Shaping a nanobody against a Hymenobacter DUF4258 protein

A lone tryptophan sits in a loop near the end of our target, a DUF4258 domain-containing protein from Hymenobacter. Around it, the binding site takes in strands bearing tyrosines and aliphatic side chains, an acidic loop, and a helical stretch with a histidine and two arginines. Every structure we discuss is a model, and every change in binding is predicted rather than measured.

The target sequence, possibly one domain of the protein: MFNCRSVEVKAHAAQRMYERDISRAEVEFVLLNGQVIIEYLNDEPLPSFLLLAFPHGRPIHLLVGHDASTHHCALITVYQPDPKIWSDDFTKKLSSL

The starting nanobody: QVQLQESGGGLVQAGGSLRLSCAASGSTFSPLLMGWYRQAPGKEREFVATIDFDGFTIYADSVKGRFTISRDNAKNTVYLQMNSLKPEDTAVYYCAVSYDLNGRGESDIDYWGQGTQVTVSS

This is the structural model for those sequences.
Amino acid sequence: MFNCRSVEVKAHAAQRMYERDISRAEVEFVLLNGQVIIEYLNDEPLPSFLLLAFPHGRPIHLLVGHDASTHHCALITVYQPDPKIWSDDFTKKLSSL
Amino acid sequence: QVQLQESGGGLVQAGGSLRLSCAASGSTFSPLLMGWYRQAPGKEREFVATIDFDGFTIYADSVKGRFTISRDNAKNTVYLQMNSLKPEDTAVYYCAVSYDLNGRGESDIDYWGQGTQVTVSS
């Protein structure tokens, strides 16, 4: 999905990996295999994209800023989606109504 | 480092209204989730409302229909319009921001404001 020629792990993402026991290998799996479920095209300094994959069968969301001109990827945060907030396939937030 | 600047708290009579604001600065990316928590004396801090970058909102049951959360993405600013205020709404209200989209858990919040006092007199 994403073509990352360079990857910067932002300090916040690194901290969340530690706090949530999410490994570098799991993050790499999501980068390579993840489905883009939300696009934040107006985010700055780069558009950002929420990826979903299931490394080892567990759902992981990874938020990635992407510079399309250089293929630089900035890893912003990572977490396991809360099933009380997300649909059964973790692709959509439940209704706010 | 993200800095949160809250405003709009104060003293109001029951049935009145207040509007809280919180501006986020110092971030290299926009916070995807912004929201409000509150803490009354002697109680644990509790969730009030969140709004994500796309405008998706979650409210605590105790405030649904009375409070409205909104945000201005260009200013990285979140607002809480509080109508029909009750003495039970008296608390310190904390601005909260996160890059996580999970919503309601305090452990998902990356940065907290200093808090602003809201006091609702009977």
């Amino acid at each position: 999905m994403f073509n990352c020629r360079s990857v910067e792990v932002k300090a916040h993402a690194a901290q969340r990996m530690y706090e949530r026991d999410i490994s570098r290998a799991e993050v790499e799996f999501v980068l390579l295999n993840g489905q883009v479920i939300i696009e934040y095209l107006n985010d700055e300094p780069l558009p950002s994209f929420l990826l979903l994959a299931f490394p080892h069968g567990r759902p992981i969301h990874l938020l990635v800023g992407h510079d399309a001109s250089t293929h630089h990827c900035a890893l912003i945060t990572v977490y396991q989606p809360d099933p009380k907030i997300w649909s059964d396939d973790f692709t959509k937030k439940l209704s706010s109504l | 480092q993200v800095q949160l600047q809250e405003s709009g708290g104060g003293l109001v009579q029951a049935g009145g209204s207040l509007r809280l604001s919180c501006a986020a600065s110092g971030s290299t990316f926009s916070p995807l989730l912004m929201g409000w928590y509150r803490q009354a004396p002697g109680k644990e801090r509790e969730f009030v409302a969140t709004i994500d970058f796309d405008g998706f909102t979650i409210y605590a049951d105790s405030v649904k229909g009375r409070f409205t959360i909104s945000r201005d993405n260009a200013k990285n600013t979140v607002y809480l319009q509080m109508n029909s205020l009750k003495p039970e709404d008296t608390a310190v209200y904390y601005c909260a921001v996160s890059y996580d989209l999970n919503g309601r858990g305090e452990s998902d919040i990356d940065y907290w404001g200093q808090g602003t006092q809201v006091t609702v007199s009977s």

We number straight along each chain, without an antibody scheme. At the outset, the binder's F29 in CDR1 nestles among target E44, P45, L46 and I76, and its S30 hydrogen bonds to target D43. CDR2 meets target Y40 and K93, while CDR3 stretches from the helical residues to the tryptophan, W86. Each step makes substitutions in the current lead, the best binder so far, and is judged against it.

We begin with T57Q in CDR2, where the threonine has no lasting contact with the target. Predicted affinity is essentially unchanged. The glutamine only grazes target S96, probably too little to matter, and the starting design remains the current lead.

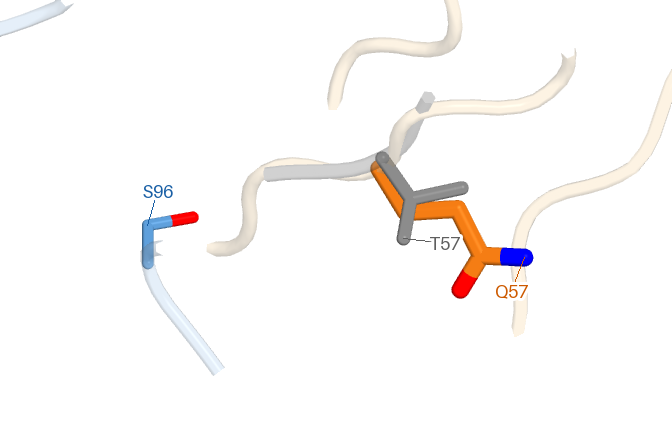
T57Q beside target S96, with the old side chain in gray, the new one in orange and target residues in blue. Dashes in these pictures mark polar contacts in a single prediction; the text counts only contacts that most of the models share.

Next comes T57N+L101Y, which also changes a CDR3 leucine resting against target W86. The pair performs about as well in silico and is not kept. The asparagine finds no steady partner, while the tyrosine keeps W86 and adds target K93. There seems to be room for a ring here, but no evident reward.

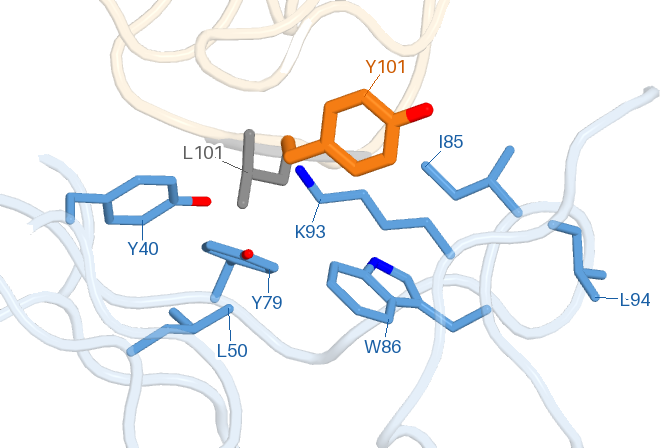
L101Y among target Y40, L50, Y79, W86 and K93.

Now take L32K+I58Y. The CDR1 leucine lies against target Y40 and L63, and the CDR2 isoleucine just brushes target I85. This variant is expected to be a stronger binder, and it becomes the current lead. The lysine preserves the leucine's contacts and adds a salt bridge to target D43, a natural fit for a greasy stem with a charged tip. The tyrosine lies along target I85, L94 and S96, hydrogen bonding to the backbone of the first two. Either substitution could account for the gain.

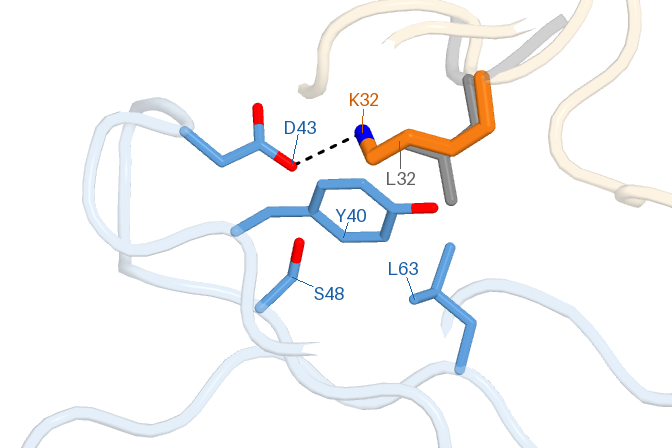
L32K with target Y40, D43, S48 and L63.

Y59L replaces a CDR2 tyrosine whose backbone hydrogen bonds to target S96. There is no appreciable predicted gain or loss. The leucine has no persistent target contact, which suggests that the bond is worth little. The current lead stands.

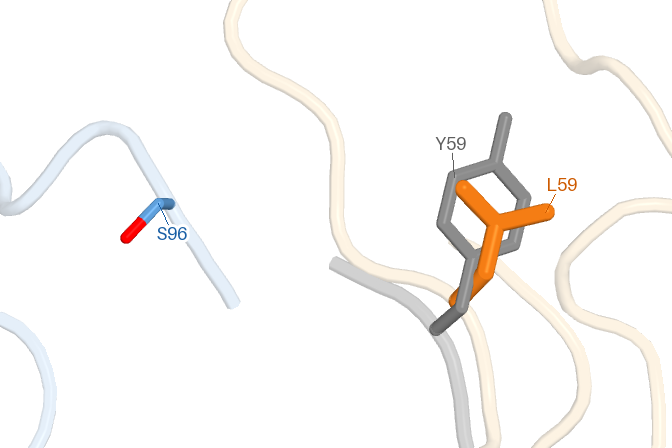
Y59L near target S96.

F53L+Y58Q removes two CDR2 rings, the phenylalanine against target Y40 and the tyrosine along target I85, L94 and S96. Predicted affinity holds level, and we carry neither forward. Leucine still covers Y40, while glutamine retains only S96. So neither ring appears essential, a hint that K32 may have supplied much of the earlier gain.

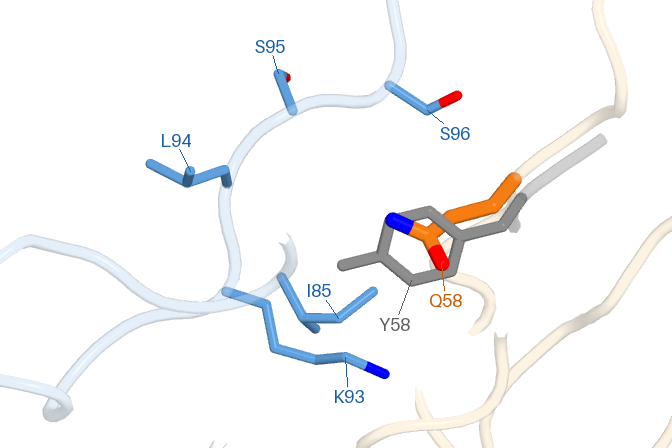
Y58Q with target I85, K93, L94, S95 and S96.

With D52S, we change a CDR2 aspartate that forms a salt bridge with target K93. The substitution is expected to reduce affinity. Serine scarcely reaches the lysine, and a backbone hydrogen bond from binder L101 to target Y79 also disappears. The likely cost is the charge pair, which a short, neutral side chain cannot replace. D52 stays.

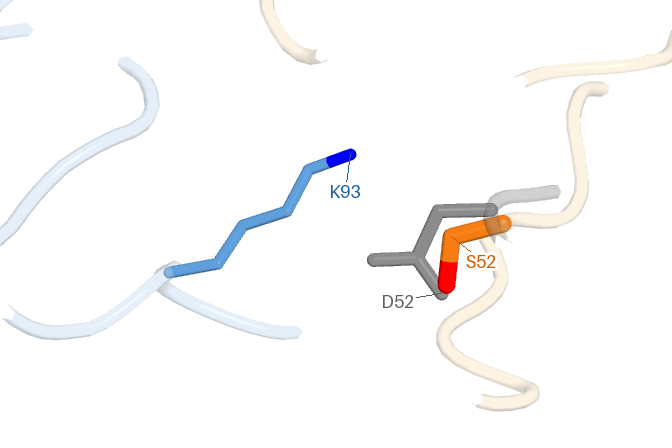
D52S opposite target K93.

In CDR3 we try D100Q. The aspartate forms a salt bridge with target R20, hydrogen bonds to target T77 and leans on target Y79. The result is a large predicted loss, so we leave it behind. The variant cannot be placed on the target with confidence, leaving no new contacts to read. Perhaps this version of the loop depends on its negative charge to settle against a basic surface.

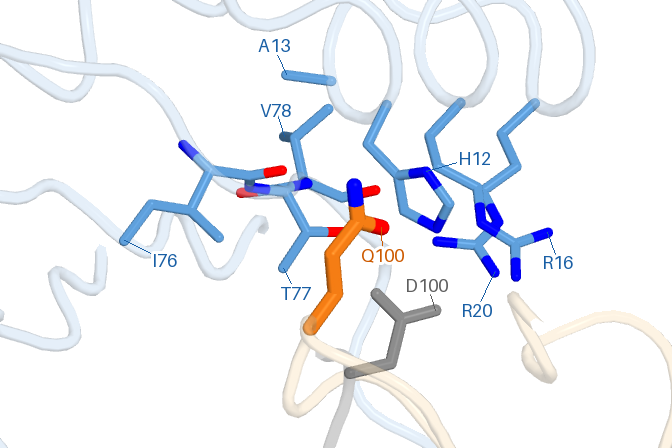
D100Q overlaid on the earlier design's pose, with target H12, R16, R20 and T77.

Two positions along is N102D. The asparagine touches target Y79, P81 and D82, and hydrogen bonds to target W86 and to the backbone of target Q80 and D82. Predicted affinity rises, giving us a new current lead. The aspartate keeps the bonds to W86 and the D82 backbone, and now sits against Y79, I85 and W86. A carboxylate is a strong acceptor for indole and backbone NH groups, which may explain the gain. Elsewhere, binder D54 gains a hydrogen bond to target Y40 and binder Y58 reaches target L97, though binder L101 loses its backbone bond to Y79.

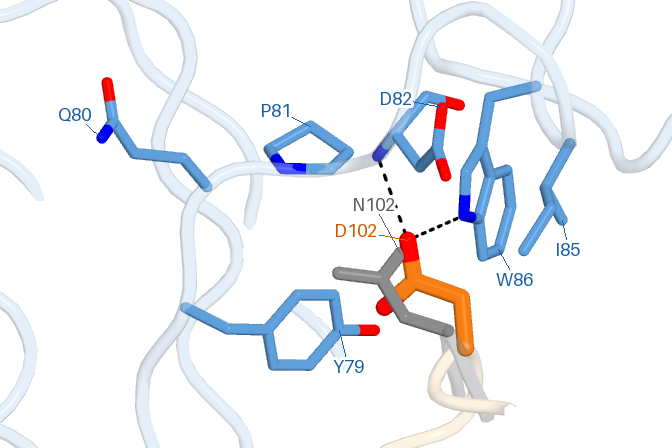
N102D with target Y79, Q80, P81, D82, I85 and W86.

On this background we return to D100Q, with the aspartate still engaging target R20, T77 and Y79. This time the variant outperforms the current lead in silico and replaces it. Glutamine hydrogen bonds to R20 and stays against Y79. Binder L101 recovers its backbone bond to Y79, and the backbone bond to target R16 passes from binder D108 to I109.

Why the reversal? The two backgrounds differ only at position 102. Possibly the loop does best with one acid across these two positions, so that D102 frees position 100 to be neutral. The contacts do not settle it, but a substitution's value can evidently depend on its neighbors.

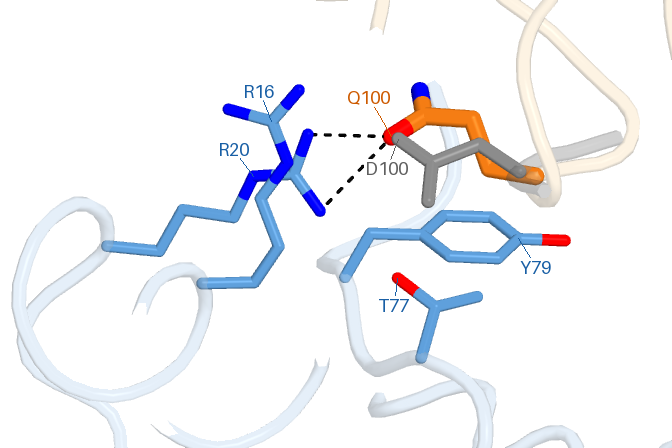
D100Q with target R16, R20, T77 and Y79.

F53Y+D54N alters two CDR2 residues that both touch target Y40, the aspartate also by a hydrogen bond. This is expected to be a weaker binder, and we set it aside. The tyrosine stays on Y40, but the asparagine leaves it and merely skims target I38. Binder Y58 also loses target I85, and binder L101 loses target L50. The missing hydrogen bond is a plausible cause, although this pair alone cannot tell us.

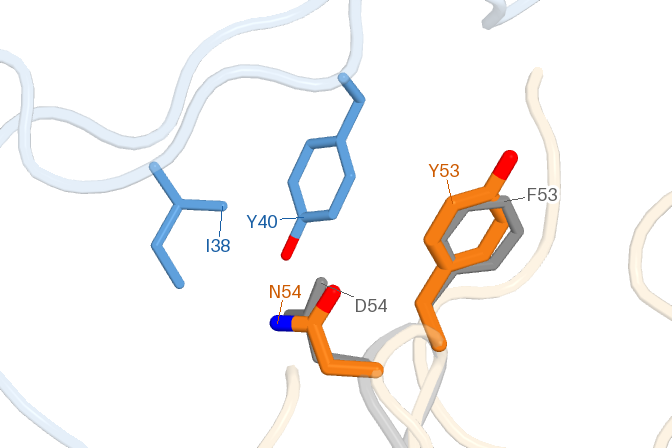
F53Y+D54N beside target I38 and Y40.

Then we have D54N+L101V. The aspartate is bonded to target Y40, while the leucine rests on target L50 and W86 and makes backbone hydrogen bonds to target Y79 and K93. The combination underperforms in silico and is dropped. Again the asparagine makes only glancing contact, here with target I38 and Y40. Valine keeps the leucine's partners and adds Y40, while binder D102 trades packing against Y79 for W86. Either substitution could be responsible.

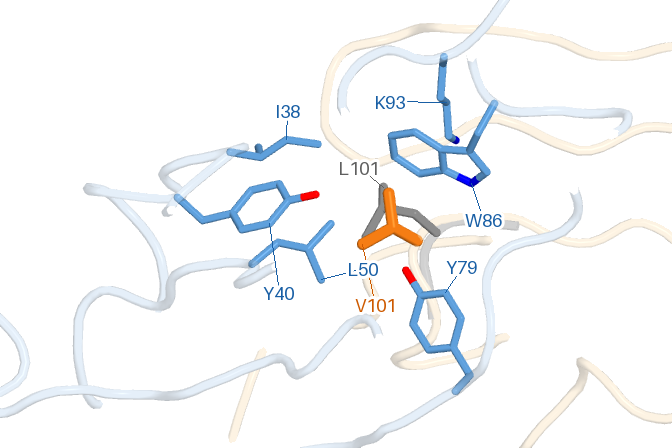
L101V among target I38, Y40, L50, Y79, W86 and K93.

L101V on its own shortens that same leucine against target L50 and W86. Predicted affinity falls, so leucine stays. Valine once more holds the local contacts and adds target Y40, but CDR2 loosens: binder D54 loses its bond to Y40, binder F56 leaves target K93, and binder Y58 leaves target I85. Since tyrosine was tolerated here in an earlier background, the trouble may be valine's short, branched shape, which could shift how the loops sit.

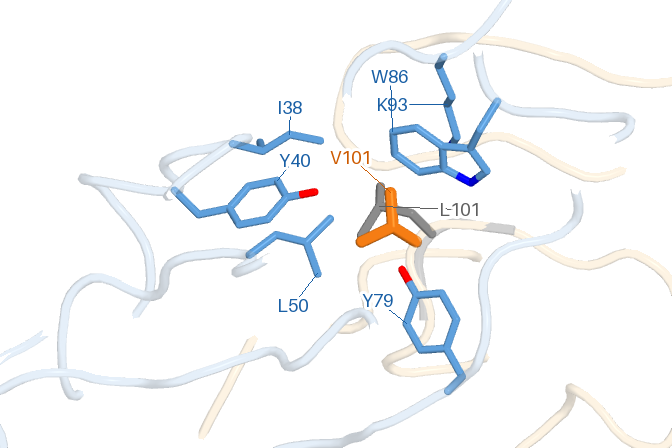
L101V as a single substitution, with target Y40, L50, Y79, W86 and K93.

S107G+D110E takes us further along CDR3. The serine lightly touches target R16 and R20, and the aspartate lies against target H12, hydrogen bonds to it and forms a salt bridge with R16. We see a steep predicted loss, and the pair is discarded. No reliable bound arrangement emerges. Glutamate keeps the charge but may overshoot its partners, and glycine may make the loop too flexible; we cannot separate the two effects.

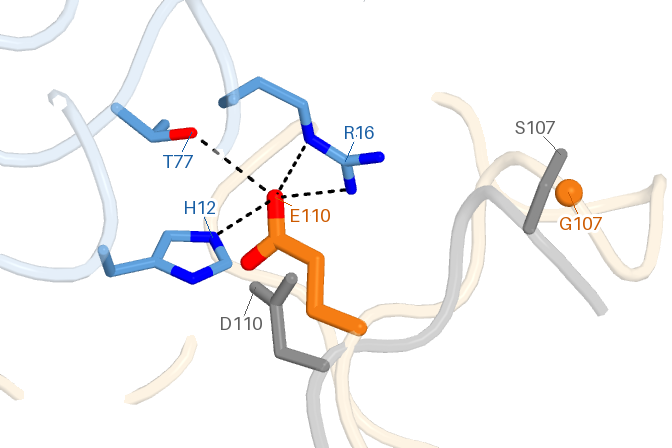
S107G+D110E near target H12, R16 and T77.

Consider F53Y alone, at the ring that lies against target Y40. It is expected to leave affinity much as it is, and the current lead stays. Tyrosine makes the same contact, and its hydroxyl appears to add nothing. That points to D54N as the likelier cause of the loss when the two were combined.

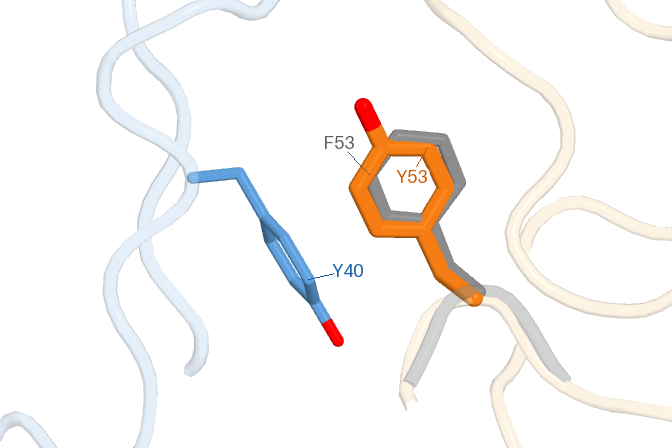
F53Y against target Y40.

T28Y+T57S changes a CDR1 threonine at the fringe of target E44 and P45, along with the unengaged threonine in CDR2. The variant ties in silico and is not adopted. The tyrosine lies against target K10 and P45, and the serine just reaches target S96. Binder R104 gains a salt bridge to target D82 but also approaches the like charge of target K84. These additions may offset one another, or be too peripheral to count.

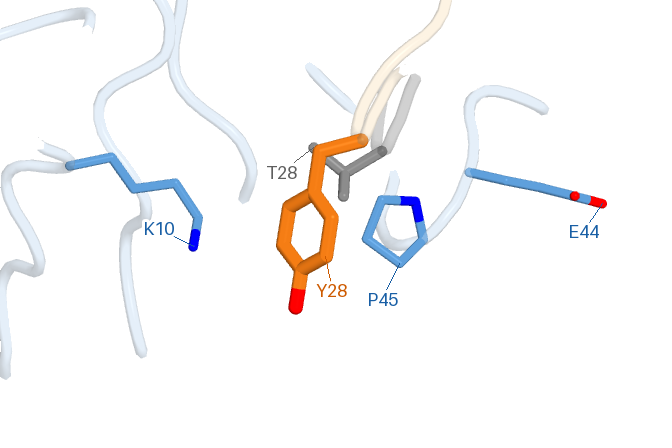
T28Y with target K10, E44 and P45.

K32L+D110L puts leucine in place of two charged residues. The lysine touches target Y40 and L63 and pairs with target D43, while the aspartate holds target H12 and R16. Predicted affinity falls sharply, and both charges stay. The model offers no trustworthy placement. Leucine cannot form either salt bridge, but the starting design docked with L32, so suspicion falls mainly on losing D110, which we have not changed alone.

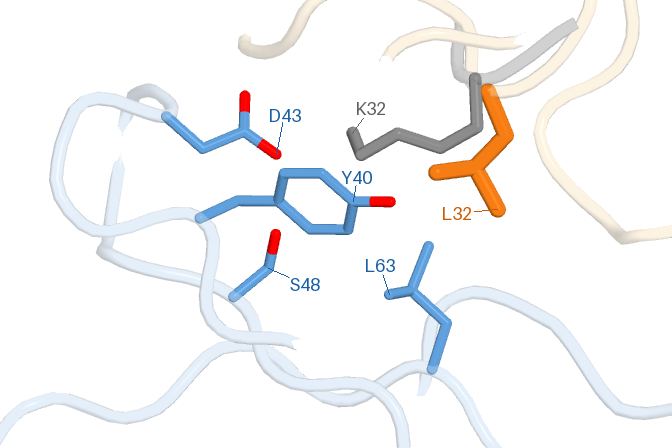
K32L overlaid on the earlier design's pose, with target Y40, D43, S48 and L63.

In T57S+Y99L, the threonine has no stable partner, and the CDR3 tyrosine lies against target H12, I76 and T77. This is expected to be a much weaker binder, and it is not kept. The serine gains a backbone hydrogen bond to target S96 and the leucine touches the same residues as the tyrosine, while binder L101 loses its backbone bond to target Y79. Because T57S was tolerated in another pair, Y99L is the probable cause. The contacts hardly explain so large a drop, though a broad, flat ring may fill this spot better.

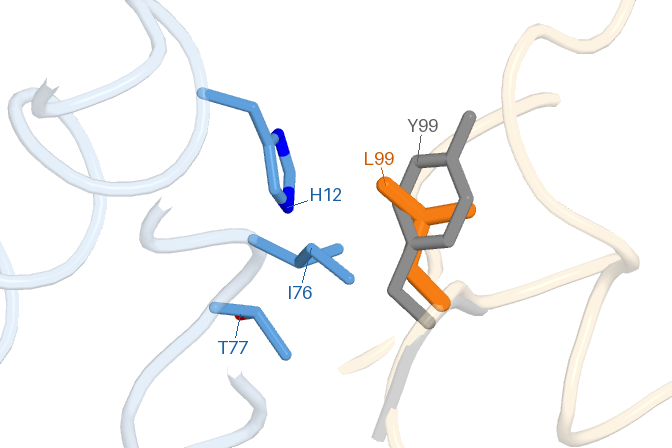
Y99L against target H12, I76 and T77.

The best design overall therefore carries L32K+I58Y+D100Q+N102D. It is expected to be a much stronger binder than the starting nanobody, and its interface is modelled with confidence.

Its sequence: QVQLQESGGGLVQAGGSLRLSCAASGSTFSPKLMGWYRQAPGKEREFVATIDFDGFTYYADSVKGRFTISRDNAKNTVYLQMNSLKPEDTAVYYCAVSYQLDGRGESDIDYWGQGTQVTVSS

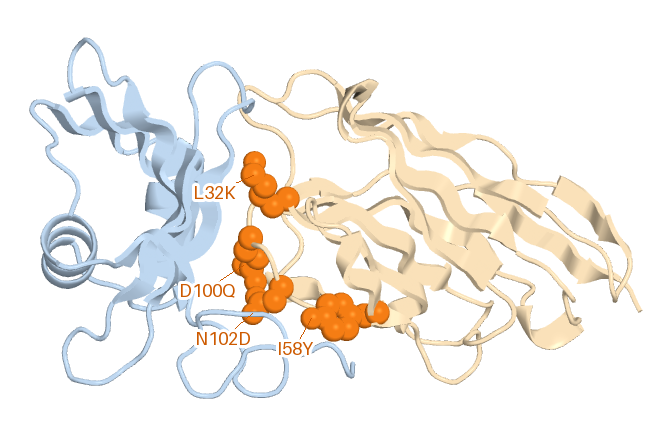
The whole final complex, with the target in pale blue, the binder in pale orange and the side chains that differ from the start as orange spheres.

So what does this target want? In CDR3, the predictions favor an aromatic ring at 99 against target H12, I76 and T77, leucine at 101 on target L50 and W86, and aspartate at 102 to accept hydrogen bonds from the target's tryptophan loop. With that aspartate present, they favor glutamine at 100 facing target R20. They also support keeping aspartate at 110 for target H12 and R16, although that evidence comes from paired substitutions.

In CDR1 and CDR2, the predictions favor lysine at 32 reaching target D43, aspartate at 52 for target K93, and probably aspartate at 54 for target Y40. Binder F29 and S30 sit against the acidic loop but remain untested. Position 53 accepts any of the bulky side chains tried, and positions 28, 57, 58 and 59 appear forgiving. The predictions argue against shrinking the side chains at 99 or 101, neutralizing the acids at 52, 54 or 110, and leaving both 100 and 102 uncharged.